Student: The target is an ACT domain-containing protein from Pseudonocardia: MTAALLPAPTAPDVPEMPDHMSVTVAVTGGLDGVQRVVTLLRGRGYPVRGLTADLADDDTGALGVRLPLTAEEAELLVARLHRLPAVLHATVG

The starting binder is an antibody Fv: VH: QVQLVQSGAEVKKPGASVKVSCKAFGYTFTDSYIHWVRQAPGQGLEWVGWIEPESGDTNYAQKFQGRVTMTRDTSISTAYMELSRLRSDDTAVYYCARGKYYSGFFSIWGQGTMVTVSS VL: DIQMTQSPSSVSASVGDRVTIACRASESVDNEVNWYQQRPGKAPQLLIYAVSFLRSGVPSRFSGSGSGTDFTLTINSLQPEDFATYYCQQNNGWPSTFGGGTKLEIK

Predicted complex (target, then binder):
Amino acid sequence: MTAALLPAPTAPDVPEMPDHMSVTVAVTGGLDGVQRVVTLLRGRGYPVRGLTADLADDDTGALGVRLPLTAEEAELLVARLHRLPAVLHATVG
Amino acid sequence: QVQLVQSGAEVKKPGASVKVSCKAFGYTFTDSYIHWVRQAPGQGLEWVGWIEPESGDTNYAQKFQGRVTMTRDTSISTAYMELSRLRSDDTAVYYCARGKYYSGFFSIWGQGTMVTVSS
Amino acid sequence: DIQMTQSPSSVSASVGDRVTIACRASESVDNEVNWYQQRPGKAPQLLIYAVSFLRSGVPSRFSGSGSGTDFTLTINSLQPEDFATYYCQQNNGWPSTFGGGTKLEIK
């Protein structure tokens, strides 16, 4: 019986702020990895609206970044993040 | 739809000042920096400076410090560049260009304003 | 300031040719290099950002490559509308600076 407790979320079931998107970033180096991502965001003047970090894993952290970007701007941010040595991967979503 | 429209050509004498306008259409004016770039006849592109429209903060290339003033009027979505103590080597087409600070590229350009400085 | 040196300053080529334009930065600019095309009497137009990303609507015959200090713009199978002047621009250090330009002329 696969009656899910919830059906798969349909877009856009939860409107938040207009023009906001999430970027998920996996880092190494604990807080040092987080610091390098934050330094990039701050140094480029990105309009960050939300930032979360989960460092419970040993040497791997997960960051969520919420900000209002267009698709082209998001592509650029992901490309910049992938250039950081501490970043394992970054994706929109 | 998104565009920057500049004021018309100017002819000036050495020692005068010129003020070029750049009106933005089709986007929220305060969301992007306005850059000014000039091009002397037959020459390359030279960055003059930027203005951040919300705050009015500016940054000028060292070559223009003391001679250039960039302002804006957010109520009419218009940026201005004023260059004083004009010399013949200030003869150029002056462009405004839109660029978000974090992007670093100039996605939309005005049509250019020819400023001619001659005696 | 970071100097951007373009070479050659001009090139003559025929329709169908492959053309490569070089841009060298005086210090590392990471992957923060953009390319613009300027047709005579017109404002520059963005072609490529972040070294190799084509702006929407730019034909696939344009490509960019490089990193650090050495960058190239390549036009494969040159078309008549490609005869223009091309500029590189770095955006890694303040102030942002342009190369001197490369004029692409019909042979």
């Amino acid at each position: 019986m696969t009656a899910a407790l919830l059906p798969a979320p349909t877009a856009p079931d939860v409107p938040e702020m207009p023009d906001h998107m999430s970027v998920t970033v996996a880092v190494t180096g604990g807080l040092d990895g987080v610091q390098r991502v934050v330094t990039l965001l701050r140094g480029r003047g990105y309009p960050v609206r939300g930032l979360t970090a989960d460092l419970a894993d040993d040497d791997t952290g997960a960051l969520g970044v919420r900000l209002p970007l267009t698709a082209e701007e998001a592509e650029l941010l992901v490309a910049r993040l992938h250039r950081l040595p501490a970043v394992l991967h970054a994706t929109v979503g | 739809q998104v565009q920057l429209v500049q004021s018309g050509a100017e002819v000036k004498k050495p020692g005068a000042s010129v003020k070029v306008s750049c009106k933005a259409f089709g986007y929220t004016f305060t969301d992007s920096y306005i850059h000014w770039v000039r091009q002397a006849p037959g020459q390359g592109l030279e960055w003059v400076g930027w203005i951040e429209p919300e705050s009015g903060d500016t940054n000028y290339a060292q070559k223009f410090q003391g001679r250039v003033t960039m302002t804006r009027d957010t109520s009419i979505s218009t940026a201005y560049m004023e260059l004083s103590r004009l010399r013949s080597d200030d003869t150029a087409v002056y462009y405004c260009a839109r660029g978000k600070y974090y992007s670093g590229f100039f996605s939309i350009w005005g049509q250019g304003t020819m400023v001619t400085v001659s005696s | 300031d970071i100097q951007m040196t373009q070479s050659p300053s001009s090139v003559s080529a025929s329709v169908g040719d492959r053309v490569t334009i070089a841009c060298r930065a005086s210090e590392s600019v990471d992957n923060e290099v953009n390319w613009y095309q300027q047709r005579p009497g017109k404002a520059p137009q963005l072609l490529i950002y972040a070294v190799s990303f084509l702006r929407s609507g730019v034909p696939s015959r344009f490509s960019g490559s490089g990193s650090g200090t050495d960058f190239t713009l390549t036009i494969n199978s040159l078309q008549p509308e490609d005869f223009a002047t091309y500029y590189c621009q770095q955006n890694n250090g303040w102030p942002s600076t342009f190369g001197g330009g490369t004029k692409l002329e019909i042979k």

Where do they meet?

Tutor: At a largely helical site containing Arg44, Glu72, Glu73, Glu75, Leu76, Ala79, Arg80 and Arg83, with loop residues Gly45, Tyr46, Pro47 and Leu69. Target residues have no prefix, while H: and L: mark the binder's heavy and light chains, each numbered sequentially. All structures here are predicted, and every effect reflects a computed score of the interface rather than a measurement.

Student: What does H:tyrosine 101 to tryptophan do?

Tutor: It is predicted to impair binding. H:Tyr101, in CDR-H3, rests against Arg44. The tryptophan candidate cannot be placed reliably, so its contacts offer no explanation. The starting design remains the parent sequence, on which the next candidate is built.

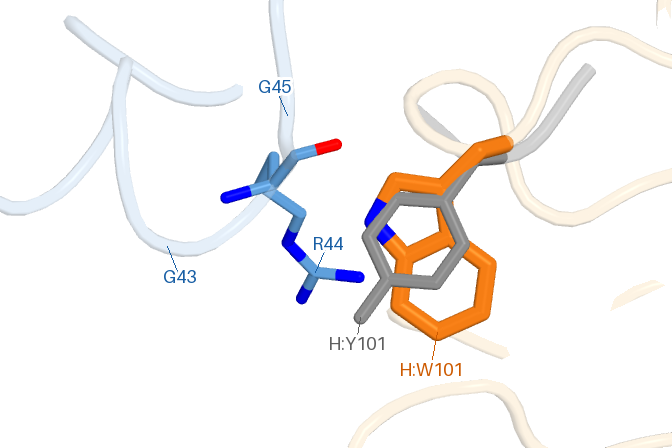
H:tyrosine 101 (gray) to tryptophan (orange), with target Gly43, Arg44 and Gly45 in blue. Each close-up shows one of several predicted models, with close polar atoms joined by dashes; the text goes by what most predictions agree on, which may be fewer bonds.

Student: And L:asparagine 31 to glutamine?

Tutor: Predicted binding is about the same. This CDR-L1 asparagine touches Arg83 and hydrogen-bonds to it. The longer amide keeps only the packing, suggesting that the bond matters little. Asparagine stays.

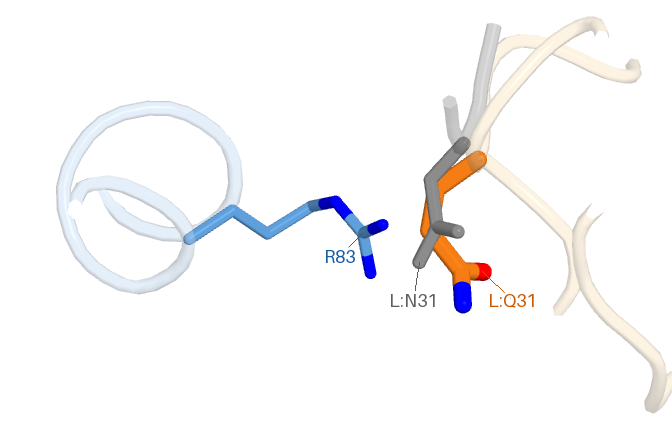
L:asparagine 31 to glutamine, beside Arg83.

Student: What about L:asparagine 31 to isoleucine?

Tutor: Predicted binding is far stronger. Isoleucine gives up the hydrogen bond but lies against Ala79 and Arg80 as well as Arg83, and L:Asp30 gains packing with Arg83. Its compact, branched hydrocarbon probably suits the alanine methyl and the arginines' carbon stems. This becomes the parent sequence.

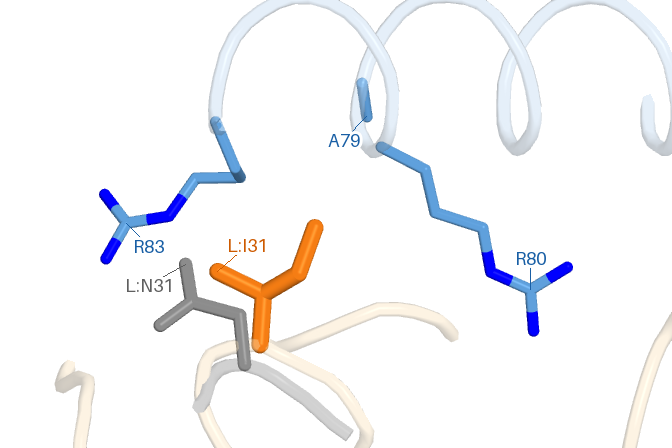
L:asparagine 31 to isoleucine, with Ala79, Arg80 and Arg83.

Student: How does L:isoleucine 31 to proline fare?

Tutor: It is far inferior by the score. Isoleucine's fit against Ala79, Arg80 and Arg83 gives way to an uncertain binding arrangement. Proline restricts the backbone and might distort the loop, but no dependable contacts confirm that. Isoleucine stays.

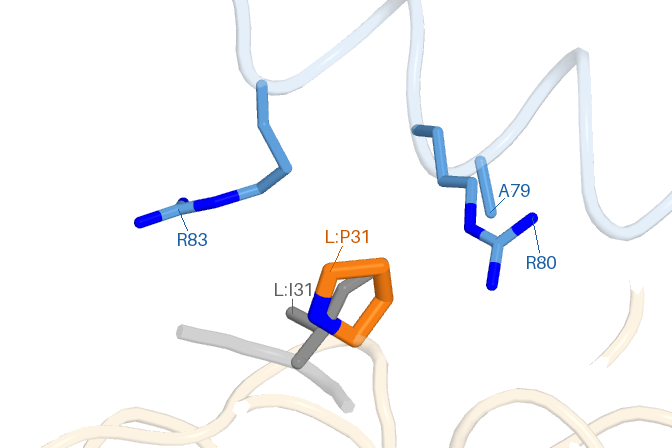
L:isoleucine 31 to proline, with Ala79, Arg80 and Arg83.

Student: What happens with L:phenylalanine 53 to leucine?

Tutor: This replacement is predicted to improve binding and is kept. In CDR-L2, phenylalanine touches Glu75 and Ala79, whereas leucine touches only Glu75. The binder shifts, however, and L:Tyr49 now meets Leu76. The smaller side chain may make room for that hydrophobic contact.

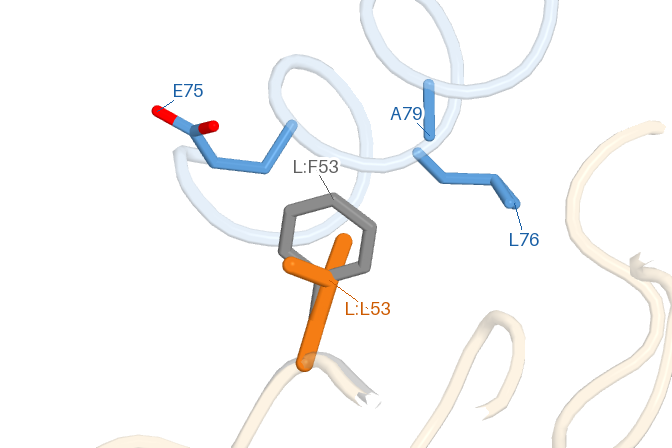
L:phenylalanine 53 to leucine near Glu75, Leu76 and Ala79, with the old binder overlaid on the new pose.

Student: Suppose L:isoleucine 31 to tryptophan comes with L:tryptophan 94 to serine?

Tutor: The predicted effect is strongly negative, so neither is retained. L:Trp31 keeps Arg83 but loses Ala79 and Arg80, the binder moves, and the salt bridge from L:Asp30 to Arg83 breaks. Position L:94, in CDR-L3, has no consistent target contact with either residue. Bulk at L:31 is a plausible cause, though the two effects cannot be separated.

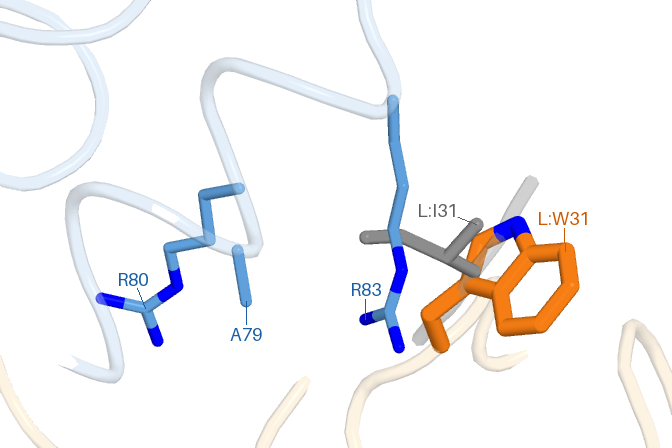
L:isoleucine 31 to tryptophan, with Ala79, Arg80 and Arg83.

Student: What of H:tyrosine 101 to phenylalanine?

Tutor: The predicted effect is neutral, and tyrosine stays. The binder repositions, and the ring, now without its hydroxyl, only grazes Arg44. Close packing there seems dispensable.

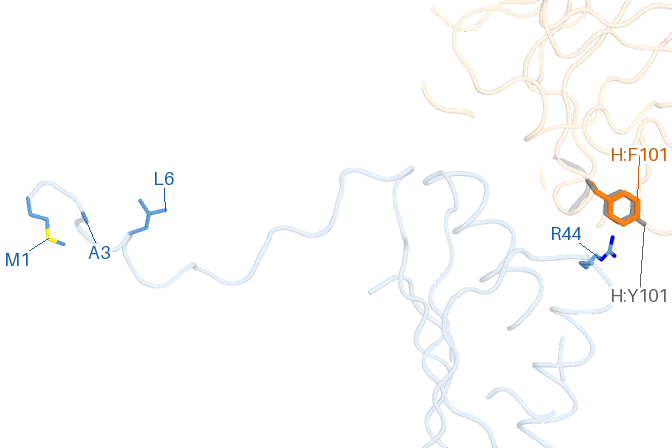
H:tyrosine 101 to phenylalanine, with Met1, Ala3, Leu6 and Arg44.

Student: And H:tyrosine 102 to phenylalanine with L:serine 96 to arginine?

Tutor: That candidate is superior by the score and becomes the parent sequence. The CDR-H3 ring loses its Gly45 contact and its hydrogen bond to Glu73. It still nestles among Arg44, Tyr46, Pro47, Leu69 and Glu73, and the backbone hydrogen bond with Arg80 survives, so the hydroxyl appears unnecessary.

As the binder shifts, H:Lys100 gains packing against Glu73 and L:Tyr49 bonds to Glu72's backbone. Neither residue at L:96, in CDR-L3, contacts the target steadily, yet the gain can only be credited to the pair.

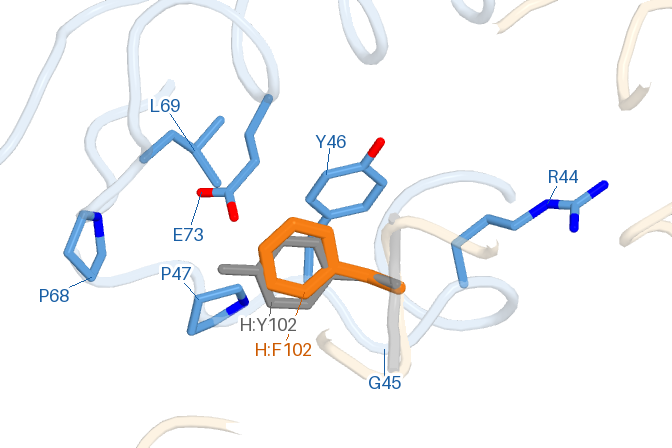
H:tyrosine 102 to phenylalanine, among Arg44, Tyr46, Pro47, Leu69 and Glu73.

Student: How about L:glutamate 32 to aspartate plus L:serine 56 to asparagine?

Tutor: Predicted binding is weaker, and both are dropped. The shorter acid in CDR-L1 preserves the salt bridges with Arg44 and Arg80 but loses packing against Arg44. In CDR-L2, L:Ser56's backbone hydrogen bond with Glu72 gives way to a faint contact, and L:Tyr49 loses its bond to Glu72's backbone. Either replacement could be responsible.

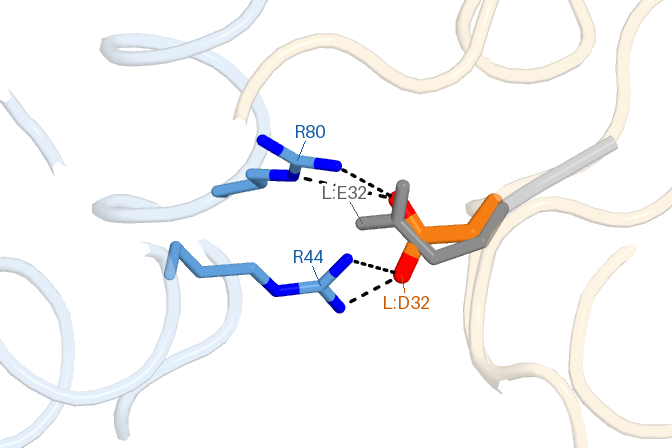
L:glutamate 32 to aspartate near Arg44 and Arg80, with the old binder overlaid on the new pose.

Student: What does L:isoleucine 31 to tyrosine give?

Tutor: A candidate that is inferior by the score. Tyrosine retains only Arg83 among isoleucine's partners. L:Ala50 gains a backbone hydrogen bond with that arginine, but L:Asp30 loses both its packing and its salt bridge there. The ring may fit this patch poorly, and isoleucine stays.

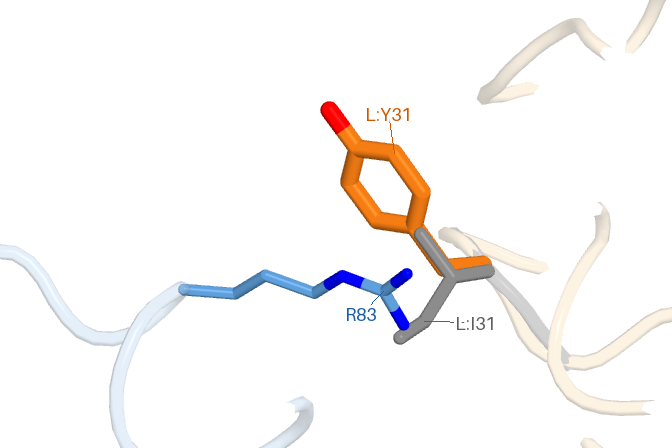
L:isoleucine 31 to tyrosine near Arg83, with the old binder overlaid on the new pose.

Student: And L:serine 56 to lysine?

Tutor: Predicted binding is essentially unchanged. Both residues make the backbone hydrogen bond with Glu72, and lysine's charge adds no salt bridge. Serine remains.

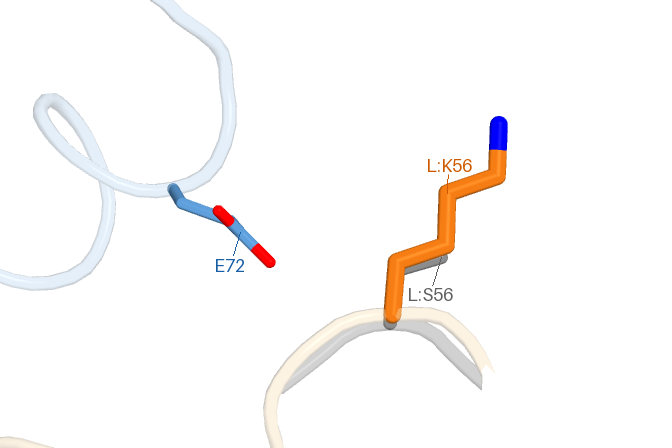
L:serine 56 to lysine, beside Glu72.

Student: What about L:isoleucine 31 to phenylalanine?

Tutor: It is predicted to impair binding greatly and is set aside. The ring still touches Ala79, Arg80 and Arg83, while L:Asp30 loses packing with Arg83 and L:Tyr49 loses its bond to Glu72's backbone. Those losses hardly explain so large a drop, but hydrophobicity alone seems insufficient here.

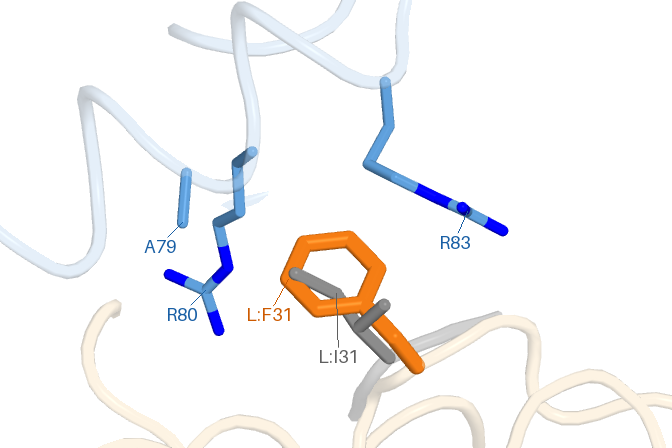
L:isoleucine 31 to phenylalanine near Ala79, Arg80 and Arg83, with the old binder overlaid on the new pose.

Student: How does L:leucine 53 to lysine compare?

Tutor: Its predicted effect is negative. Leucine sits against Glu75, while lysine merely brushes Glu75 and Ala79. It apparently sacrifices packing without earning a salt bridge, and leucine stays.

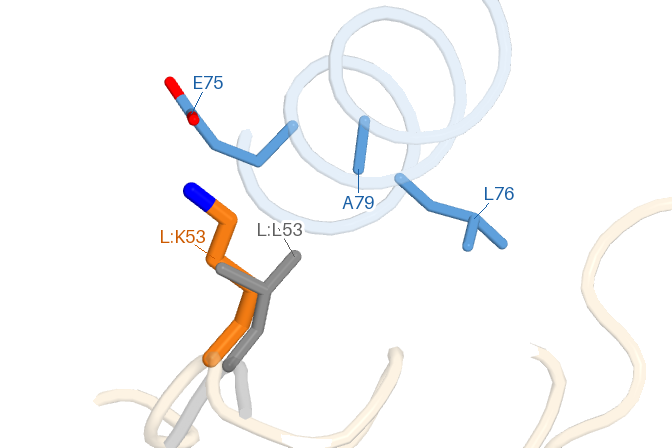
L:leucine 53 to lysine, with Glu75, Leu76 and Ala79.

Student: And L:tyrosine 49 to arginine?

Tutor: Predicted binding is weaker, so this framework tyrosine remains. Arginine keeps the Glu72 contacts and trades a hydrogen bond with Glu75 for a salt bridge, but loses Leu76. L:Ile31 also loses Arg80, L:Ser56 loses its bond with Glu72, and L:Arg96 comes near the similarly charged Arg44. These costs probably outweigh the new charge pair.

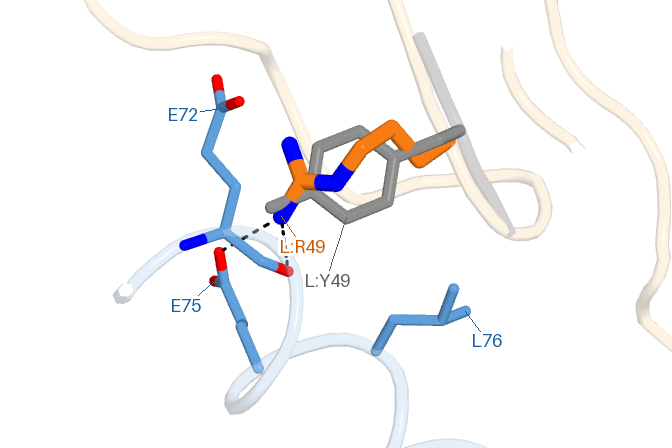
L:tyrosine 49 to arginine, with Glu72, Glu75 and Leu76.

Student: What happens with H:serine 103 to glutamine and L:isoleucine 31 to glutamate?

Tutor: Together they are predicted to impair binding, and neither is kept. Position H:103, in CDR-H3, retains its backbone hydrogen bond with Arg80. L:Glu31 touches Arg83 but loses Ala79 and Arg80. L:Asp30's packing and salt bridge with Arg83 disappear, as does L:Tyr49's bond to Glu72's backbone. Adjacent acids may interfere with each other, though the glutamine could also contribute.

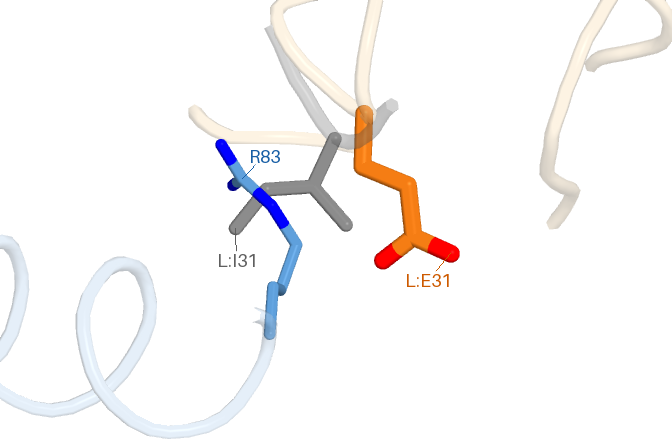
L:isoleucine 31 to glutamate near Arg83, with the old binder overlaid on the new pose.

Student: Which candidate is best overall?

Tutor: The one carrying L:Ile31, L:Leu53, H:Phe102 and L:Arg96. It is far superior to the start by the score, and its interface is confidently predicted.

Its sequence is: VH: QVQLVQSGAEVKKPGASVKVSCKAFGYTFTDSYIHWVRQAPGQGLEWVGWIEPESGDTNYAQKFQGRVTMTRDTSISTAYMELSRLRSDDTAVYYCARGKYFSGFFSIWGQGTMVTVSS VL: DIQMTQSPSSVSASVGDRVTIACRASESVDIEVNWYQQRPGKAPQLLIYAVSLLRSGVPSRFSGSGSGTDFTLTINSLQPEDFATYYCQQNNGWPRTFGGGTKLEIK

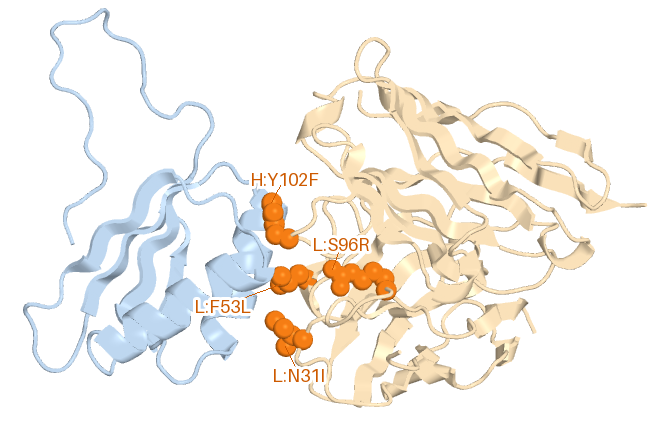
The final complex, with the target pale blue, the binder pale orange and the side chains that differ from the start as orange spheres.

Student: So what does this target want from a binder?

Tutor: The predictions favor well-fitted nonpolar side chains within a network of salt bridges. That means isoleucine at L:31 against Ala79, Arg80 and Arg83, and leucine at L:53 against Glu75. Aromatic rings at L:49 and H:105 cover Leu76, while another at H:102 meets Tyr46, Pro47 and Leu69. Phenylalanine is favored there in combination with L:Arg96.

Around these, L:Asp30 pairs with Arg83, L:Glu32 with Arg44 and Arg80, H:Lys100 with Glu73, and L:Arg55 with Glu72. H:Ser103, L:Ser56, L:Asn91 and L:Asn92 add hydrogen bonds, although most of these polar contacts are not tested individually.

The predictions disfavor proline or aromatic rings at L:31 and tryptophan at H:101. Less certainly, they disfavor glutamate at L:31 and a shorter acid at L:32. They also argue against trading packing for positive charge at L:49 or L:53, even with target glutamates nearby.